# Reading the interface between a minibinder and a P-loop NTPase fold protein

The target is a P-loop NTPase fold protein from Gammaproteobacteria, or possibly one domain of it. Its site is mostly helical, with lysines and arginines flanking a nonpolar patch and a loop alongside.

Target sequence: MESLPAIHTLEAIRLFLFLTNTAFIIAADEDMIRSSVADYFKGASQRHQIDYLDKLIQVPIRVPKAGVREIRSYLFMLYAIEHGLEGEKITMLREGLEKALQQSWKDEPISRQEALKMTGEADDSNLALAFARADRIAPILANSPIIHGNPRIVKRLLNVVKMRSQIAKRRAMPLDEAIITKLVIFERCVGVDGTADLYHLVDIEQGVPQILKQLDDNGGQIPTDAPKTWTDSPTTKSFISQWAQLEPRLGGIDLRAAIYLSRETMPIGAYVVGLSPSGREVLNALIELKNTSSPTAENLLKALPREEQIPVMEGLINQLRQVSDWDRKPRGFSGACLLARYSTDAASILIRYLQELQLGMKRPAWMTAALKDEQWNKDA

Starting minibinder, 66 residues: GKSLEEVKDELIEYYLKAARKIYDIEKIEDILDELFDAIEENENEEDIKEDIRKVIEKLKELIKNA

Predicted complex (target, then binder):
């Protein structure tokens, strides 16, 4: 089997693999890792390539947390690929970034102007603007507890930005890619309920929510009348303060076109819209469930219509897919197990997800214990 | 056949339909990964159109199975 798909994505992945001096499986890009292994072992039999990959998959692997410098360099690569940089120029950029990262312990980071010079692009190009944006968002992405500098999540976030930007262009919507990027970061890091609260404020304040102006004027300090979804978590509160200070500043900007686009294109909106009020109540209760012994949650599940069982489980799994620290039981895990007891169809979805999860990590002891007596997991 | 712009318009139509029906964010994001990998690797317009058509067919299947 020979495959060289995603050669430009491969260049970005090569940079990431270099950063840790180790080979890791990145769950979102298994096919790309397989292609990299095939290229690395060119001239070896396909059986040896398959055997190597099988050994790699079975090793307990933690996705390495990339620091600010590493995420910044990765963003430069991804933006250059999006811009159409190919061949020798993309290789020269990767090699220059790798050299700068090798020397990061003793020297200042490579400037974005030096990186841009390697691409041959002008200082006033769209790529130069993208590199400036990378400088600003890299600390937020690297330090986010939701993203944790995970390159798979970063690439997926940028792919969402690209799709929305193409839709906006085709519809002649007056949306700057920088505004789209800023909102996509908000959506990913704040989650469904906090994002819904922002969009509600946009709706009732005719596109220009005063809270964004207040954040701009007060250096990101969150007003006391902010939605509880923004302030109940210290992590979310800190993120919003930093996010508000990113350019472009959104205070005074009519965001109705942006949220319209977001609602059409974001799966978060899809599963929220597809649940009844009682289905959303069940989902929220299961997300917050700490253990499977909850008469309140069991009563809510008994009232859940059968047709909403799968959508509720998919909502729980969407929460779990965003988890990067599996050393502790995450929010939503107990709720997923409880729903699986009540719904064979939901259990099948959870089983598939847990099998996918095992490809990327060894099952921790708490998870083995939690699943030990679950009949839906044993009686397939 | 259809122009590149017509194929892109069809892609956007099915992407929006899938985004409204599919609750699994990973499935939608997997489609975006495949789409942009294909666009970024190809310079030949006919190859790009064919890769987009393959993505459209995957979106149609996701919508039917939702």
């Amino acid at each position: 089997m020979e495959s060289l798909p995603a050669i430009h994505t491969l260049e970005a992945i090569r940079l990431f693999l270099f950063l840790t001096n180790t080979a890791f499986i990145i769950a979102a890009d298994e096919d790309m890792i397989r292609s990299s292994v095939a290229d690395y072992f060119k001239g070896a039999s396909q059986r040896h390539q398959i055997d190597y990959l099988d050994k790699l998959i079975q090793v307990p692997i933690r996705v390495p947390k990339a620091g600010v410098r590493e995420i910044r360099s990765y963003l430069f690569m991804l933006y250059a690929i999006e811009h159409g940089l190919e061949g020798e120029k993309i290789t020269m950029l990767r090699e220059g970034l790798e050299k700068a990262l090798q020397q990061s312990w003793k020297d200042e980071p490579i400037s974005r102007q030096e990186a841009l010079k390697m691409t041959g692009e002008a200082d006033d190009s769209n790529l130069a603007l993208a590199f400036a944006r990378a400088d600003r968002i890299a600390p937020i992405l690297a330090n986010s507890p939701i993203i944790h500098g995970n390159p798979r999540i970063v690439k997926r976030l940028l792919n969402v930005v690209k799709m929305r930007s193409q839709i906006a262009k085709r519809r002649a919507m007056p949306l700057d890619e920088a505004i789209i990027t800023k909102l996509v970061i908000f959506e990913r890091c704040v989650g469904v309920d906090g994002t819904a609260d922002l969009y509600h404020l946009v709706d009732i304040e005719q596109g220009v929510p005063q809270i964004l102006k207040q954040l701009d004027d007060n250096g990101g300090q969150i007003p006391t009348d902010a939605p509880k979804t923004w302030t109940d978590s210290p992590t979310t509160k800190s993120f919003i303060s930093q996010w508000a200070q990113l350019e472009p500043r959104l205070g005074g900007i009519d965001l109705r076109a942006a949220i319209y686009l977001s609602r059409e294109t974001m799966p978060i909106g899809a599963y929220v819209v597809g649940l009844s009020p009682s289905g959303r109540e069940v989902l929220n209760a299961l997300i917050e469930l700490k253990n499977t012994s909850s008469p309140t949650a069991e009563n809510l599940l008994k009232a859940l219509p059968r047709e909403e069982q799968i959508p509720v489980m998919e909502g729980l799994i969407n929460q779990l897919r965003q988890v990067s620290d599996w050393d502790r039981k995450p929010r939503g895990f107990s709720g997923a197990c409880l729903l699986a007891r009540y719904s064979t169809d939901a259990a099948s979805i959870l089983i598939r997800y847990l099998q996918e999860l095992q490809l990327g990590m060894k099952r921790p002891a708490w998870m083995t214990a939690a699943l030990k007596d679950e009949q839906w997991n044993k009686d397939a | 056949g259809k122009s590149l712009e017509e194929v892109k318009d069809e892609l956007i139509e099915y992407y929006l339909k899938a985004a409204r029906k599919i609750y699994d964010i990973e499935k939608i994001e997997d489609i975006l990964d495949e789409l942009f990998d294909a666009i970024e690797e190809n310079e030949n317009e006919e190859d790009i159109k064919e890769d987009i058509r393959k993505v459209i067919e995957k979106l149609k299947e996701l919508i039917k199975n939702a």

All structures here, and all effects on binding, are computed predictions rather than measurements. Each candidate makes one or two swaps in the running best, which is at first the starting design.

## The binder's first helix and its neighbours

Q: What would you expect L16F to do to the strength of binding, if anything?

A: Weaken it greatly, according to the prediction. Binder L16 rests against target I167 and E264, and with phenylalanine there the binder has no reliable placement. The larger, rigid ring may fit poorly in a space that suits leucine.

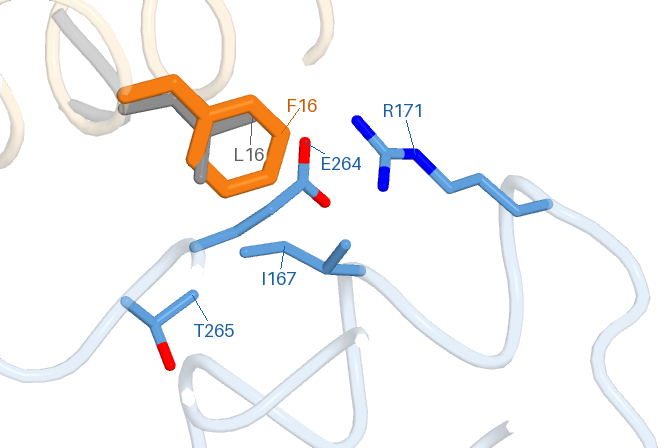
L16F is overlaid on the earlier pose near target I167, R171, E264 and T265, with the old side chain gray, the new one orange and target residues blue. These views use one predicted model apiece and draw its polar contacts as dashes; the text follows the consensus of the predictions, so the two can differ.

Q: Which better describes the candidate with K27D and F36L: a stronger binder than the running best, or a weaker one?

A: A far weaker one, as modelled. In the binder's second helix, K27 makes no lasting target contact, while F36 lies against target N159, K162 and M163. No dependable pose emerges after the swaps. Losing the broad aromatic surface is a plausible cause, but the two effects cannot be separated.

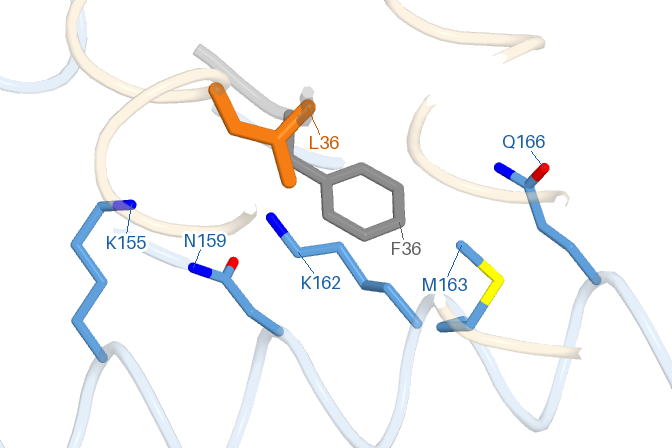
F36L is overlaid on the earlier pose near target N159, K162 and M163.

Q: A quick check on E5Y with D24H: gain, loss, or wash?

A: A large predicted loss. Binder E5 forms a salt bridge with target R170, and binder D24, in a loop, sits near the like-charged target E314. The candidate's placement is uncertain. Perhaps losing the bridge outweighs any relief from repulsion, though neither swap is tested alone.

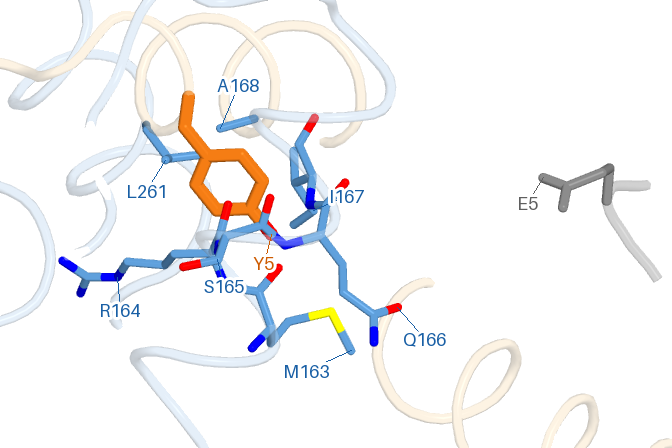
E5Y is overlaid on the earlier pose, with target M163, Q166 and I167 among the residues drawn.

Q: If the running best acquires K8I, which direction does binding move?

A: Sharply downward, the prediction says. Binder K8 touches target R170 despite their shared positive charge, so removing that charge might seem helpful. Yet isoleucine yields no convincing complex, and the contacts do not explain why.

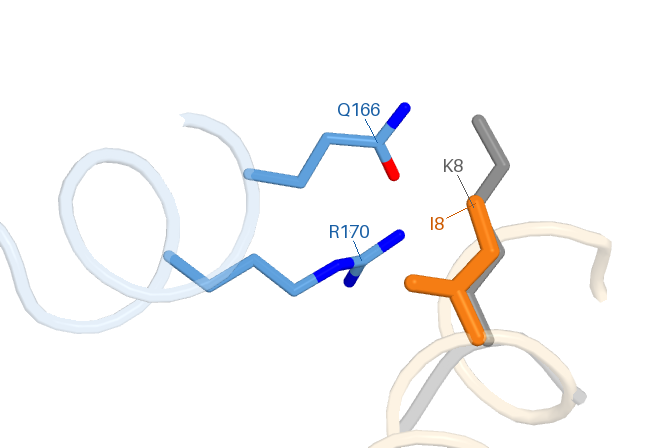
K8I is overlaid on the earlier pose beside target Q166 and R170.

## The second and third helices

Q: Does the E29S candidate retain, exceed, or fall short of the binding of the running best?

A: It is predicted to fall short. Binder E29 leans on target R156 and forms salt bridges with both R156 and R188. With serine, the pose is unresolved. A short, neutral side chain presumably cannot replace a carboxylate that reaches two arginines.

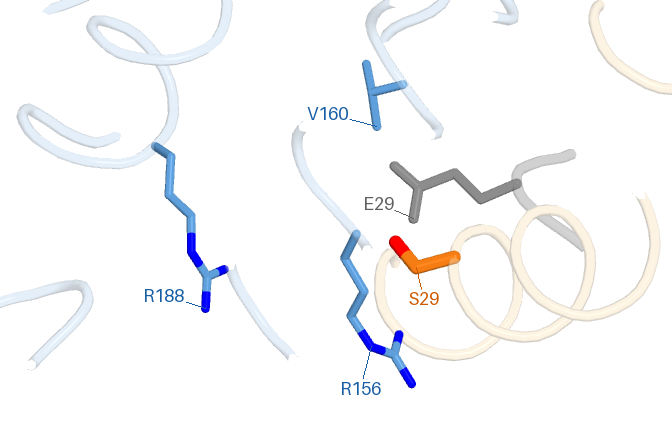
E29S is shown with target R156, V160 and R188.

Q: If we swap in R53E, does the binder hold onto the target any differently?

A: Yes, it is expected to hold on better. Neither arginine nor glutamate at this third-helix position keeps contact with the target. Elsewhere, binder E5 gains a backbone hydrogen bond with target R170, and binder E41 meets target I7. The charge reversal may suit the positively charged site from a distance. R53E joins the running best.

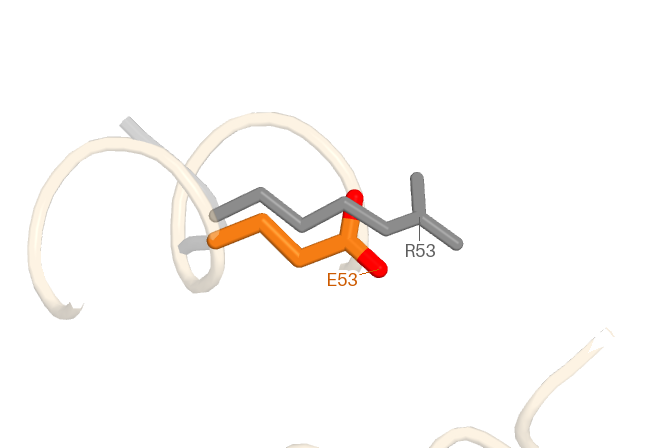
R53E is shown, with no target residue near enough to draw.

Q: What effect, if any, would you expect D33Y to have on binding?

A: A severe weakening is predicted. Binder D33 sits against target R156, pairs with its charge and hydrogen bonds to target N159. The tyrosine candidate cannot be placed with confidence. A bulky, neutral ring probably disrupts the arrangement that the compact acid supports.

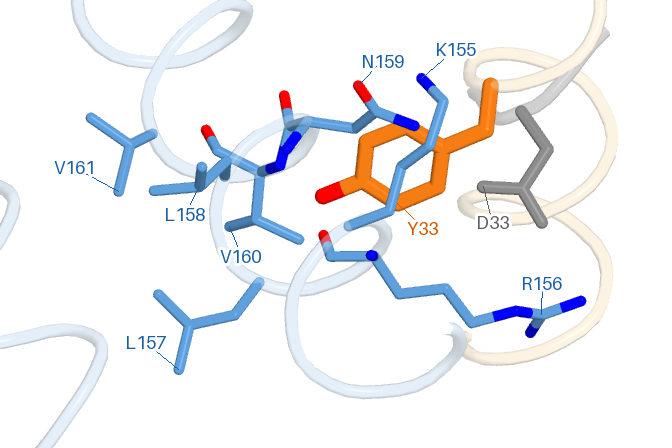
D33Y is overlaid on the earlier pose near target K155, R156, N159 and V160.

Q: Is the candidate with K27I and L59T a stronger binder than the running best, or a weaker one?

A: A stronger binder, by prediction. Neither position steadily touches the target before or after. Binder I12 gains contact with target M163, while binder E5 loses its backbone hydrogen bond with target R170, and binder L16 and I25 part from target T265 and A270, respectively. These mixed changes do not explain the gain or single out either swap. Both are carried forward.

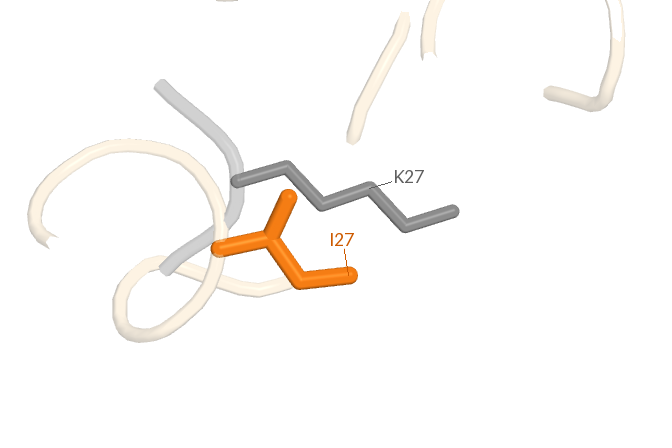
K27I is shown, with no target residue within drawing range.

Q: A quick check on L35Y: gain, loss, or wash?

A: A large computed loss. Binder L35 only grazes target M163, and the tyrosine candidate has no trustworthy pose. So slight an original contact offers little explanation for the drop. The running best keeps leucine.

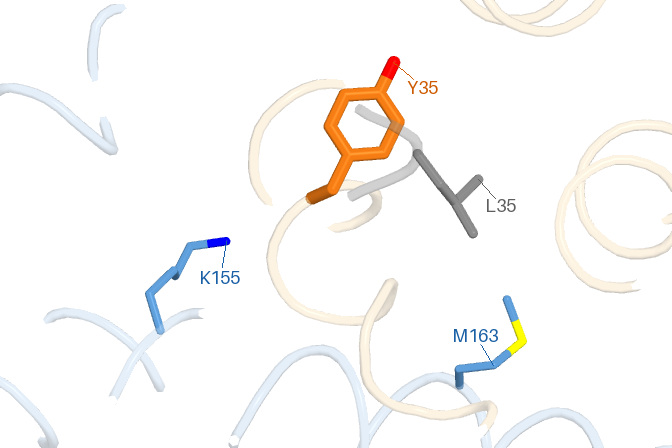
L35Y is overlaid on the earlier pose with target K155 and M163.

## Outlying positions and the target's loop

Q: Suppose the running best acquires K17E and E34L. Which way does binding move?

A: Upward, as modelled. These positions, in the binder's first and second helices, have no persistent target contacts in either form. The effect may be indirect, perhaps through how the helices sit together, but the contacts give no reason to credit either swap. Both enter the running best.

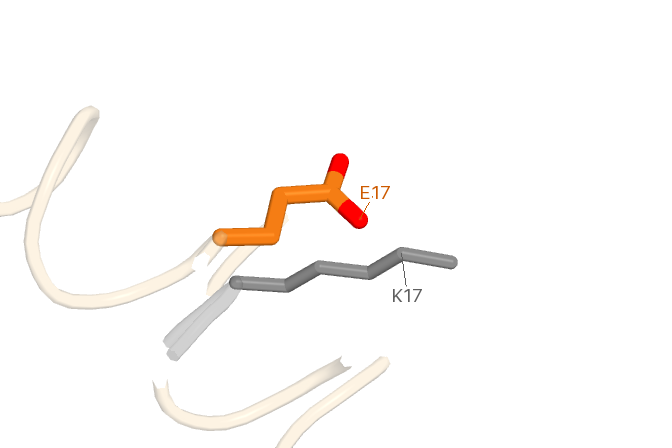
K17E is shown, with no target residue close enough to appear.

Q: Does the candidate with I22V and I28L retain, exceed, or fall short of the binding of the running best?

A: It retains about the same predicted binding. Binder I22 brushes target P267 and I268, whereas the smaller valine brushes only P267. Binder I28 rests on target P267, and leucine adds target M266.

The pose shifts, trading contacts: binder Y15 gains a hydrogen bond to the backbone of target T265, for example, while binder I12 leaves target M163. These conservative swaps seem to exchange one workable fit for another, and neither is kept.

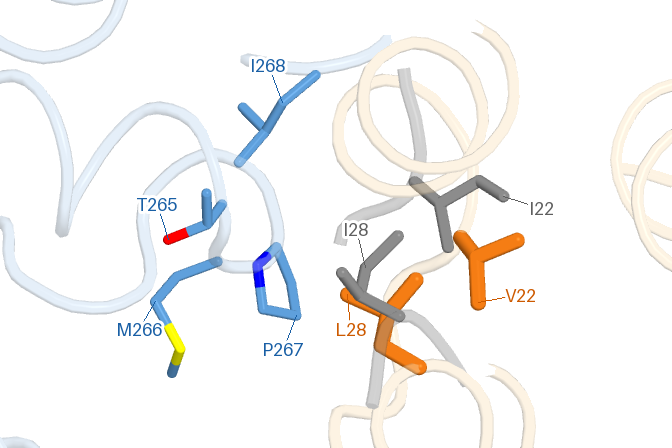
I28L and I22V are shown with target T265, M266, P267 and I268.

## The far end of the second helix

Q: If we swap in E40F, does the binder grip the target any differently?

A: Yes, its predicted hold is much poorer. Binder E40 makes salt bridges with target K155 and K162, plus backbone hydrogen bonds with target H8 and T9. Phenylalanine instead presses against target I81, E82 and K162.

The binder shifts and picks up some contacts elsewhere, but its I12 loses target M163, and its Y15 and A19 lose target T265. The new packing apparently cannot repay the lost polar interactions. E40 stays.

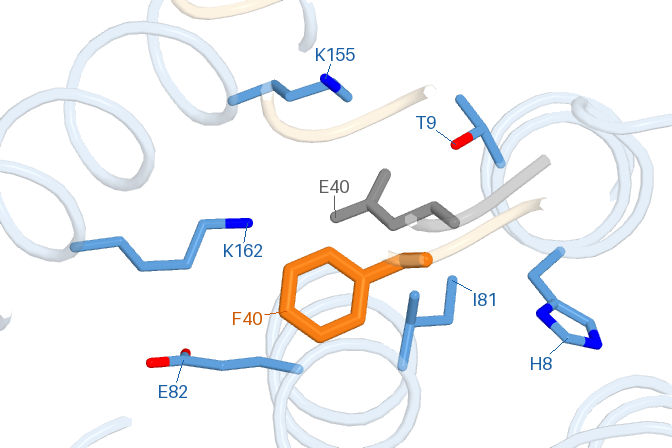
E40F is shown with target H8, T9, I81, E82, K155 and K162.

Q: What would you expect L35Y to do to binding in the present running best, if anything?

A: Strengthen it, according to the prediction. Where leucine only skims target M163, tyrosine settles against target M163 and Q166 and hydrogen bonds to Q166. Its ring and hydroxyl appear to suit a spot where nonpolar and polar surfaces meet. The pose shifts: the salt bridge with target K155 passes from binder E40 to D37, and binder K8 comes near target R170. L35Y is kept.

The same swap fares far worse before K17E and E34L are present. The adjacent E34L could alter how the tyrosine sits, but no candidate isolates it.

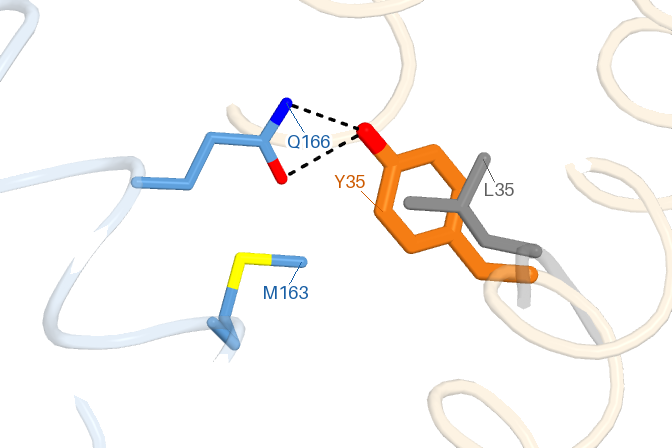
L35Y is shown with target M163 and Q166.

## The whole interface

The best design overall carries K17E, K27I, E34L, L35Y, R53E and L59T. It is predicted to bind far better than the start, and its interface is modelled with confidence.

Its sequence: GKSLEEVKDELIEYYLEAARKIYDIEIIEDILDLYFDAIEENENEEDIKEDIEKVIEKTKELIKNA

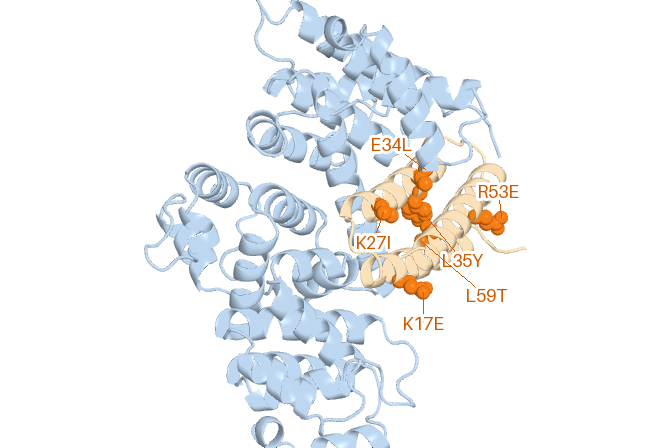
The whole final complex is shown with the target pale blue, the binder pale orange and the side chains that differ from the start as orange spheres.

The predictions favor a binder that meets the target's positive charges with acids. Binder E26, E29, D30 and D33 surround target R156, with E29 also reaching target R188. Binder D37 pairs with target K155, binder E40 with target K162, and binder E5 and D9 with target R170.

Between these charges, they favor nonpolar and aromatic side chains. Binder I12, Y15, L32 and F36 cover target M163, and binder L16 rests on target E264 and T265. Isoleucine or leucine appears acceptable at binder position 28, against target P267. Tyrosine at binder position 35 adds a hydrogen bond to target Q166, but helps only in the candidate that also has K17E and E34L, so positions away from the target deserve attention too.

The predictions argue against replacing binder D33 or E40 with an aromatic ring, shortening E29 to serine, enlarging L16 to phenylalanine, or changing K8 to isoleucine. On the less certain evidence of paired swaps, they also favor keeping the binder's acid at position 5 and its aromatic ring at position 36.